# Substitutions in an antibody Fv against an Ada DNA repair protein

The target is a bacterial Ada DNA repair metal-binding domain-containing protein: MEWQQSDAARWQAIVARDRGADGAFWYGVVTTGIYCRPHCPSRPRRENVRFFATPEAAQAAGMRPCRRCRPEREHDPCLTPA

The starting Fv, numbered sequentially along each chain: VH: EVQLQESGPSLVKPSQTLSLTCSVTGDSITDISLSWIRKFPGNKLEYMGYITYDGKAKYHPSLKSRISITRDTSKNQYYLQLNSVTTEDTATYYCASGLPFVWGAGTTVTVSS VL: DIVLTQSPATLSVTPGDSVSLSCRASQSVYDNLHWYQQKSHESPRLLIKYASDRESGIPSRFSGSGSGTDFTLSINSVETEDFGMYFCQQGWYWPTTFGGGTKLEIK

The predicted pose of the binder on its target:
């Protein structure tokens, strides 16, 4: 899994909605103020994306949790296998 | 533009509770998060914890037994309470919004007999 | 907690000198590292966000570089108003942490 080693790999996990990246990082979208799990159905622009190791880091940065992927919870209740 | 102003007593006796207020203008506190940070003599910064836009707080583990961060959305204010203070709690206390931070002006608190 | 080590602790320079301040993280924080300036009797001011993005209103003589564990704040041709404390901060992993600071002082 390359997404732990670079922002480019993390971005590819977001584009692919790679469920294998769940719990490895979170992303925030600066234009909406929403943070998400890597496999969230959202379609952000790369330039607006910021990465966080923990949901608390995103929360401290002022991000709100996405209602669809519930990144603030321990488990994603709405998992969508490919 | 958000502006932050801390207020409270400059002197607190040991074993008492330190209580500080952060007053916010330029944005509603229902739209932002807020952190408390303190700077000790000698320029060491310590992150204390945060409160989210919907009012949920998280605290640094080293302070968890003594700290409370709350807010009043009708007054657009945040509050810090730190229980059972000692002289080691003497510091300048800041509220800060977001990350990277926008900092308040800071308020110096001395804990002394 | 992620430890940020700033060096040197004190940097003595003459106005007009160019300087570099170092911040080293105990583990990778990628680009989620920020730089603040704090002058005497003032609150910290954001200079650089996300390693290299200069904040609006900050003079172009300030620049940031680095990623992962090694970061540099550069000041090209130091001016008299630049003397004071400089802190780095990581936002990658909670709880956020700060470096111990570098004091920039007149020689």
């Amino acid at each position: 899994m390359e997404w732990q080693q670079s922002d480019a790999a993390r971005w590819q996990a977001i584009v692919a909605r790679d469920r294998g990246a769940d719990g490895a990082f979170w992303y925030g979208v600066v234009t909406t103020g929403i943070y998400c799990r890597p496999h969230c159905p959202s379609r952000p622009r790369r330039e607006n994306v910021r990465f966080f190791a923990t949901p608390e880091a995103a929360q401290a940065a002022g991000m709100r949790p996405c209602r669809r992927c519930r990144p603030e919870r321990e488990h994603d209740p709405c998992l969508t296998p490919a | 533009e958000v502006q932050l102003q801390e207020s409270g007593p400059s002197l607190v006796k040991p074993s008492q509770t330190l209580s500080l207020t952060c007053s916010v203008t330029g944005d509603s506190i229902t739209d932002i998060s807020l952190s408390w940070i303190r700077k000790f003599p000698g320029n060491k910064l310590e992150y204390m914890g945060y409160i989210t836009y919907d009012g949920k707080a998280k605290y640094h583990p080293s302070l968890k037994s003594r700290i409370s961060i709350t807010r009043d959305t009708s007054k657009n204010q945040y509050y810090l309470q730190l229980n059972s203070v000692t002289t080691e709690d003497t510091a300048t206390y800041y509220c800060a919004s977001g990350l990277p931070f926008v900092w308040g002006a800071g308020t110096t608190v001395t804990v002394s007999s | 907690d992620i430890v940020l080590t700033q060096s040197p602790a004190t940097l003595s320079v003459t106005p007009g000198d160019s300087v570099s301040l170092s911040c080293r993280a105990s583990q990778s924080v990628y680009d989620n590292l920020h730089w603040y300036q704090q002058k005497s009797h003032e609150s910290p001011r954001l200079l650089i966000k996300y390693a290299s993005d200069r904040e609006s209103g900050i003079p172009s003589r300030f620049s940031g570089s680095g990623s992962g564990t090694d970061f540099t704040l550069s000041i090209n041709s130091v001016e008299t108003e630049d003397f004071g404390m400089y802190f780095c901060q990581q936002g990658w992993y909670w709880p956020t942490t700060f470096g111990g600071g570098t004091k920039l002082e007149i020689k």

All structures and binding changes here are computed predictions, not measurements.

## Light-chain tryptophan 94 to aspartate

Q: I'm curious: does changing light-chain tryptophan 94 to aspartate hold the target more firmly than the parent sequence does?

A: No, less firmly, by prediction. Both side chains lie against the target's helical Glu56 and Ala57, but this CDR-L3 position loses its backbone hydrogen bond to target Thr54. A small acid probably suits the neighboring glutamate poorly. Tryptophan stays.

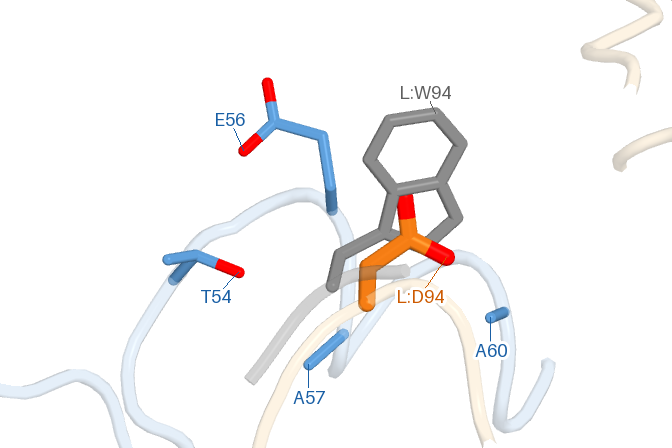
Light-chain tryptophan 94 (old side chain, gray) to aspartate (new, orange), with target Thr54, Glu56, Ala57 and Ala60 (blue). Each close-up shows one of several predicted models, with close polar atoms joined by dashes; the text counts only contacts that most of the models share.

## Heavy-chain tyrosine 50 to glutamate

Q: Is this binder improved by heavy-chain tyrosine 50 to glutamate?

A: It appears not; predicted binding worsens greatly. This CDR-H2 tyrosine hydrogen-bonds to target Gln59 and rests against Gln59 and Ala60. The glutamate design cannot be placed reliably, so its contacts are unknown, but the loss suggests that tyrosine is an anchor. It stays.

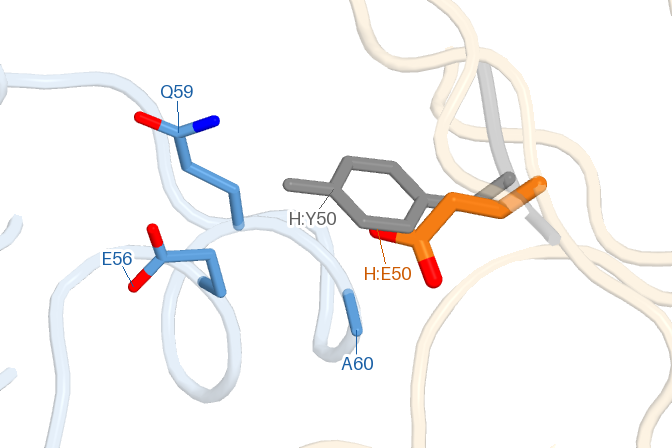
Heavy-chain tyrosine 50 to glutamate, with target Glu56, Gln59 and Ala60.

## Light-chain tyrosine 30 to phenylalanine

Q: True or false: light-chain tyrosine 30 to phenylalanine would cost the binder some binding.

A: False; it gains predicted binding. The CDR-L1 ring gives up a hydrogen bond to the target's Gln4 backbone, but now nestles against Gln4 and Gln5 as well as Arg10. Close packing seems more valuable here than the hydroxyl. Phenylalanine enters the parent sequence.

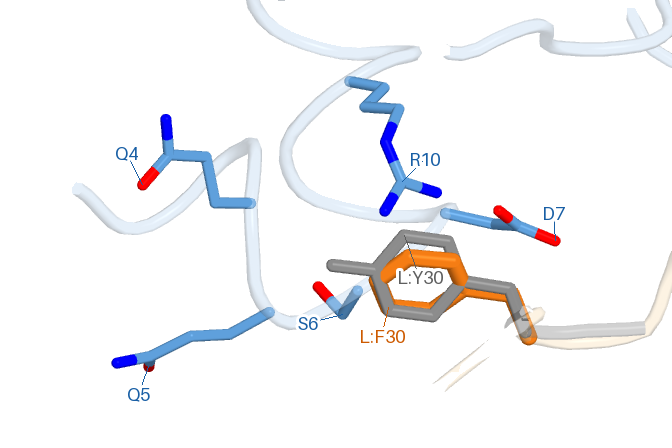
Light-chain tyrosine 30 to phenylalanine, with target Gln4 through Asp7 and Arg10.

## Light-chain asparagine 32 to aspartate

Q: I'd appreciate your insight: does light-chain asparagine 32 to aspartate tighten the grip on the target?

A: No, the modelled grip loosens. This CDR-L1 asparagine hydrogen-bonds to the backbone of Phe51 in a target strand, which aspartate only grazes. Aspartate has a similar shape but lacks the amide's hydrogen-bond donor, a likely cause. Asparagine stays.

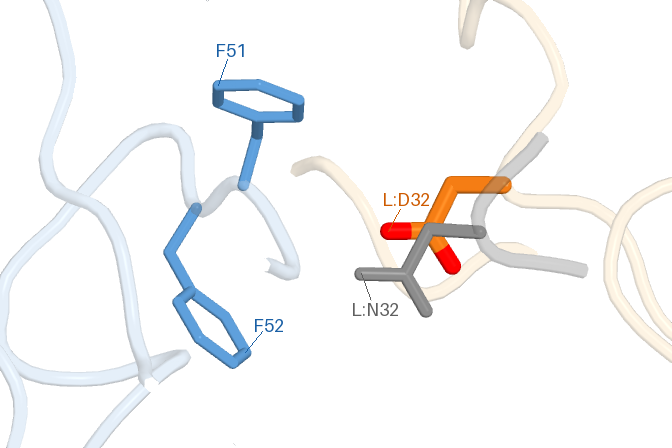
Light-chain asparagine 32 to aspartate, near target Phe51 and Phe52.

## Light-chain tryptophan 94 to phenylalanine

Q: Does light-chain tryptophan 94 to phenylalanine improve this binder?

A: It appears so in the prediction. Both rings contact target Glu56 and Ala57, so the contacts do not explain the gain. Given the aspartate result, a compact, uncharged ring may fit this helix best. Phenylalanine is carried forward.

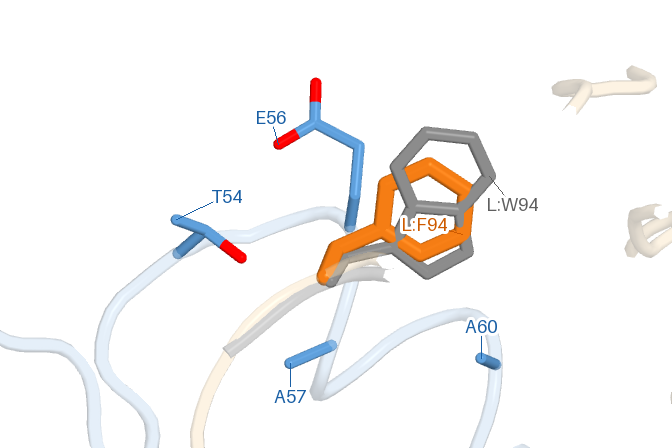
Light-chain tryptophan 94 to phenylalanine, with target Thr54, Glu56, Ala57 and Ala60.

## Heavy-chain leucine 99 to phenylalanine and light-chain asparagine 32 to serine

Q: True or false: heavy-chain leucine 99 to phenylalanine, together with light-chain asparagine 32 to serine, would sacrifice binding.

A: True, much predicted binding is lost. In CDR-H3, phenylalanine keeps leucine's contact with target Ala61 and adds Phe52 and Met63, but serine loses the hydrogen bond to target Phe51. That missing bond is a suspect, although the bulkier ring could also be responsible. Neither substitution is kept.

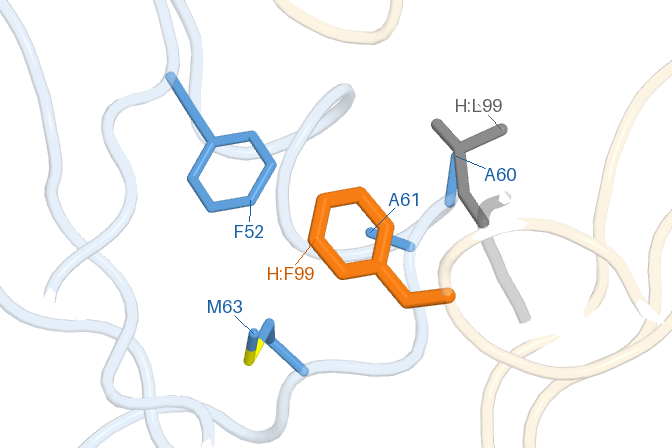
Heavy-chain leucine 99 to phenylalanine, with target Phe52, Ala60, Ala61 and Met63.

## Light-chain tyrosine 50 to glutamate

Q: I wonder whether light-chain tyrosine 50 to glutamate binds the target more firmly than the parent sequence. Does it?

A: No, less firmly, as computed. The CDR-L2 tyrosine leans on target Arg50; glutamate keeps that contact and adds a salt bridge. The charge pair may not repay the loss of a broad ring against the arginine. Tyrosine remains.

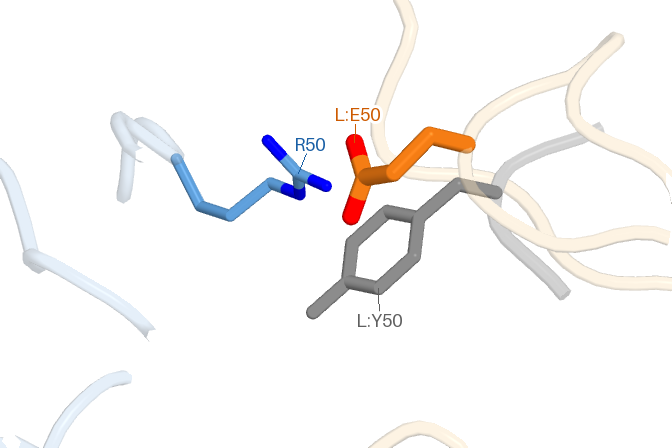
Light-chain tyrosine 50 to glutamate, beside target Arg50.

## Heavy-chain threonine 52 to tyrosine

Q: Is the binder better for changing heavy-chain threonine 52 to tyrosine?

A: It appears not; predicted binding hardly changes. The CDR-H2 threonine just brushes target Gln59, while tyrosine packs against Gln59 and Met63 and hydrogen-bonds to the Met63 backbone. Why these additions bring no gain is unclear. Threonine remains.

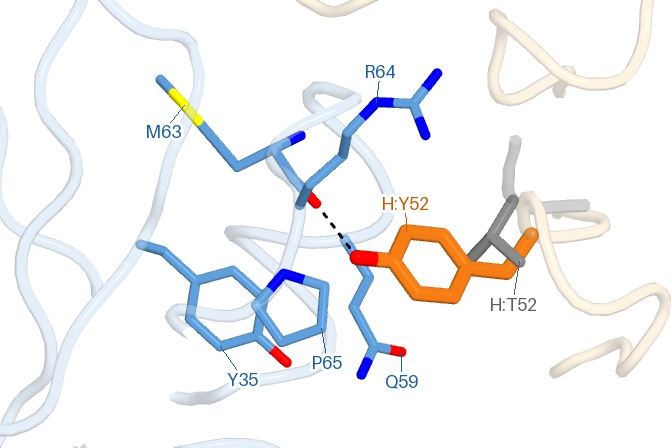
Heavy-chain threonine 52 to tyrosine, with target Tyr35, Gln59, Met63, Arg64 and Pro65.

## Light-chain asparagine 32 to valine

Q: True or false: light-chain asparagine 32 to valine would weaken binding.

A: True, the predicted loss is large. Valine's nonpolar side chain cannot hydrogen-bond to the target's Phe51 backbone and scarcely reaches that residue. Aspartate and serine also lose this bond, which suggests that the site needs asparagine's amide. Asparagine stays.

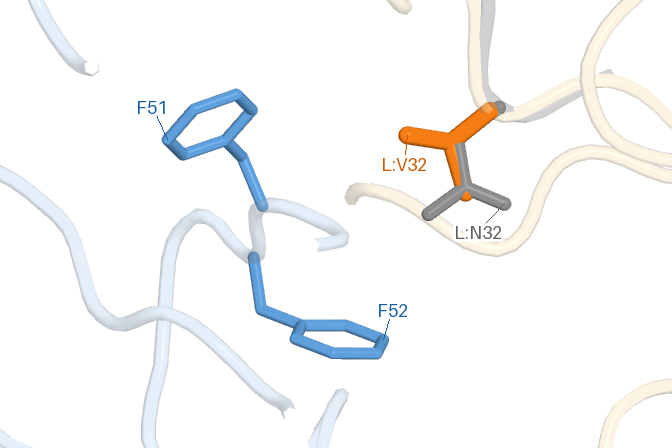
Light-chain asparagine 32 to valine, near target Phe51 and Phe52.

## Light-chain tryptophan 92 to tyrosine

Q: I'd welcome your view: does light-chain tryptophan 92 to tyrosine secure the target more firmly?

A: Yes, more firmly, in the model. This CDR-L3 position keeps its packing against target Phe51, Phe52 and Ala53, and its backbone-to-backbone hydrogen bond with Ala53. Where tryptophan merely touches target Arg10, tyrosine hydrogen-bonds to it, plausibly explaining the gain. Light-chain Phe94 also reaches target Ala60. Tyrosine joins the parent sequence.

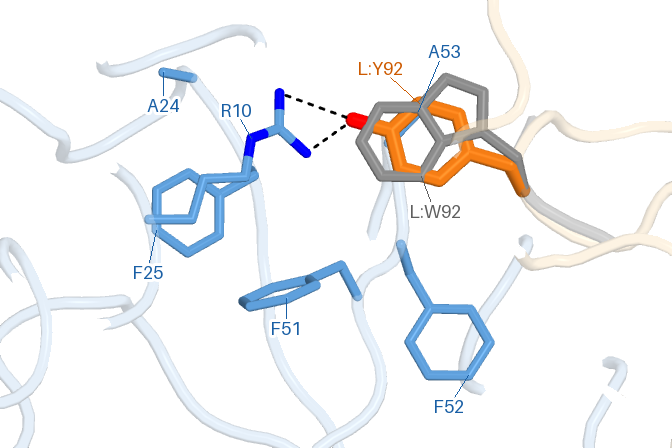
Light-chain tryptophan 92 to tyrosine, with target Arg10, Ala24, Phe25 and Phe51 through Ala53.

## Light-chain tyrosine 50 to arginine and tyrosine 92 to isoleucine

Q: Is this binder improved by combining light-chain tyrosine 50 to arginine with light-chain tyrosine 92 to isoleucine?

A: It appears not; computed binding falls sharply. The new arginine brings positive charge near target Arg46 and Arg50, and light-chain Asp53 loses its salt bridge to Arg50. Isoleucine still packs against target Phe51 through Ala53 but cannot hydrogen-bond to Arg10. Either substitution could be responsible, and both are dropped.

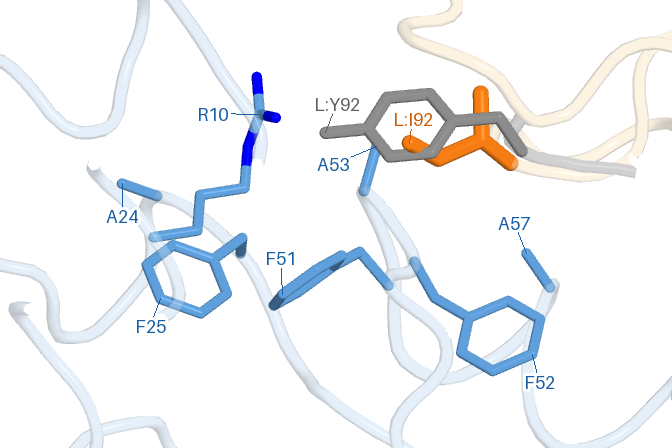
Light-chain tyrosine 92 to isoleucine, with target Arg10, Ala24, Phe25, Phe51 through Ala53 and Ala57.

## Light-chain tyrosine 92 to histidine

Q: True or false: light-chain tyrosine 92 to histidine would cost some binding.

A: False; predicted binding is retained. Histidine preserves tyrosine's packing and the hydrogen bonds to target Arg10 and Ala53, and adds one to the Phe51 backbone. Either polar ring seems to serve. With no clear gain, tyrosine stays.

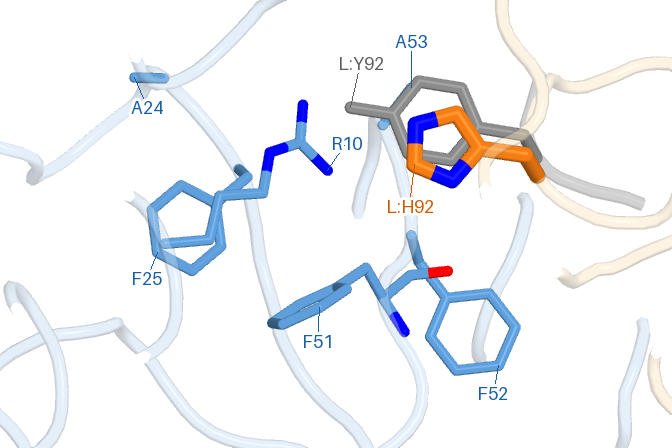
Light-chain tyrosine 92 to histidine, with target Arg10, Ala24, Phe25 and Phe51 through Ala53.

## Heavy-chain tyrosine 53 to glutamate

Q: I'm curious: does heavy-chain tyrosine 53 to glutamate strengthen the hold on the target?

A: No, the predicted hold is about as firm. Both residues at this CDR-H2 position lie against Arg64 in a target loop. Glutamate forms no salt bridge there, and heavy-chain Asp31 loses its salt bridge and backbone hydrogen bond to Arg64. This region seems tolerant. Tyrosine is kept.

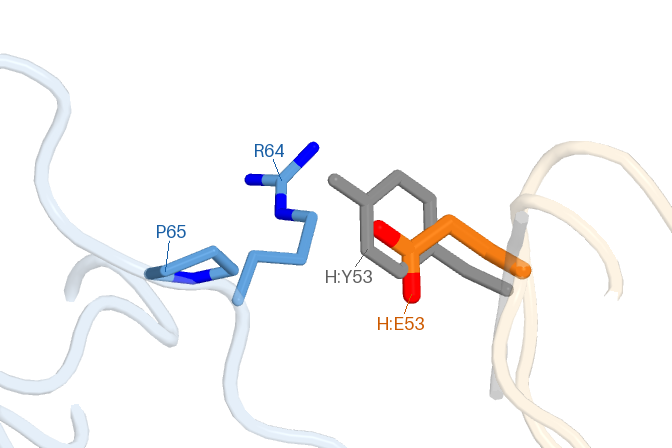
Heavy-chain tyrosine 53 to glutamate, with target Arg64 and Pro65.

## Heavy-chain lysine 58 to arginine and glycine 98 to alanine

Q: Do heavy-chain lysine 58 to arginine and glycine 98 to alanine together improve this binder?

A: It appears so; modelled binding strengthens. In CDR-H2, arginine packs against target Glu56, without lysine's salt bridge. In CDR-H3, alanine's methyl meets target Ala61, which glycine hardly reaches. Light-chain Asp31 also no longer sits close to the like-charged target Asp7. Snugger packing may help, but neither substitution can be credited alone. Both are carried forward.

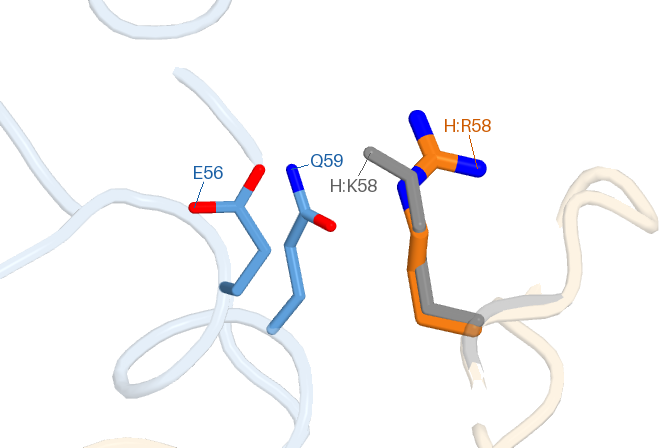
Heavy-chain lysine 58 to arginine, with target Glu56 and Gln59.

## Heavy-chain serine 33 to asparagine

Q: True or false: heavy-chain serine 33 to asparagine would give up some binding.

A: False; computed binding stays about level. This CDR-H1 serine only skims target Gln59 and Gly62, whereas asparagine contacts Gly62 and hydrogen-bonds to the Gln59 and Met63 backbones. The new bonds may merely replace bonds to water. Serine stays.

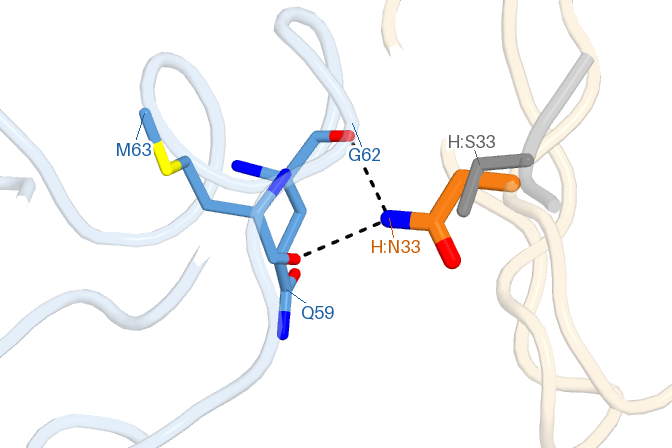
Heavy-chain serine 33 to asparagine, with target Gln59, Gly62 and Met63.

## What this target wants

The best design carries light-chain Phe30, Tyr92 and Phe94 with heavy-chain Arg58 and Ala98. It is predicted to bind far better than the starting Fv, through a confidently modelled interface.

Its sequence: VH: EVQLQESGPSLVKPSQTLSLTCSVTGDSITDISLSWIRKFPGNKLEYMGYITYDGKARYHPSLKSRISITRDTSKNQYYLQLNSVTTEDTATYYCASALPFVWGAGTTVTVSS VL: DIVLTQSPATLSVTPGDSVSLSCRASQSVFDNLHWYQQKSHESPRLLIKYASDRESGIPSRFSGSGSGTDFTLSINSVETEDFGMYFCQQGYYFPTTFGGGTKLEIK

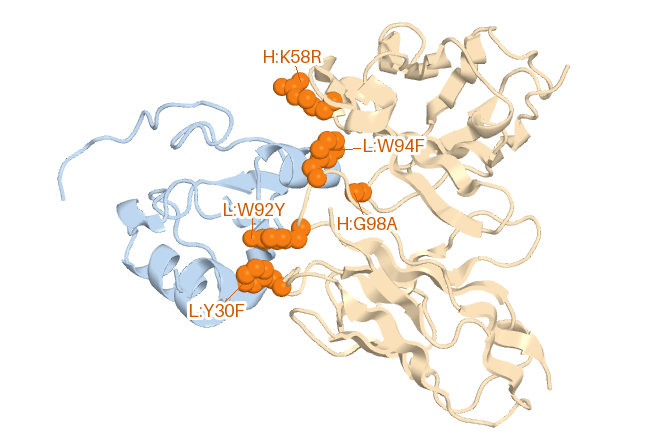
The final complex, with the target pale blue, the binder pale orange and side chains that differ from the start as orange spheres.

Around the target's Arg50 to Phe52 strand, the predictions favor light-chain Asn32 bonding to the backbone, light-chain Tyr50 against Arg50, and tyrosine or histidine at light-chain 92, covering Phe51 through Ala53 while hydrogen-bonding to Arg10. Light-chain 30 does better with phenylalanine than tyrosine beside target Arg10.

Along the target's Glu56 to Ala61 helix, they favor heavy-chain Tyr50 at Gln59, light-chain Phe94 over Glu56, Ala57 and Ala60, and heavy-chain Arg58 and Ala98 as a pair. Heavy-chain 33, 52 and 53 tolerate the substitutions tried, without gain.

The predictions discourage replacing light-chain Asn32, or putting acids in place of the rings at heavy-chain 50 and light-chain 50 and 94. Positive charge facing target Arg50 is also suspect, though not tested alone. An added hydrogen bond or salt bridge does not by itself ensure better predicted binding.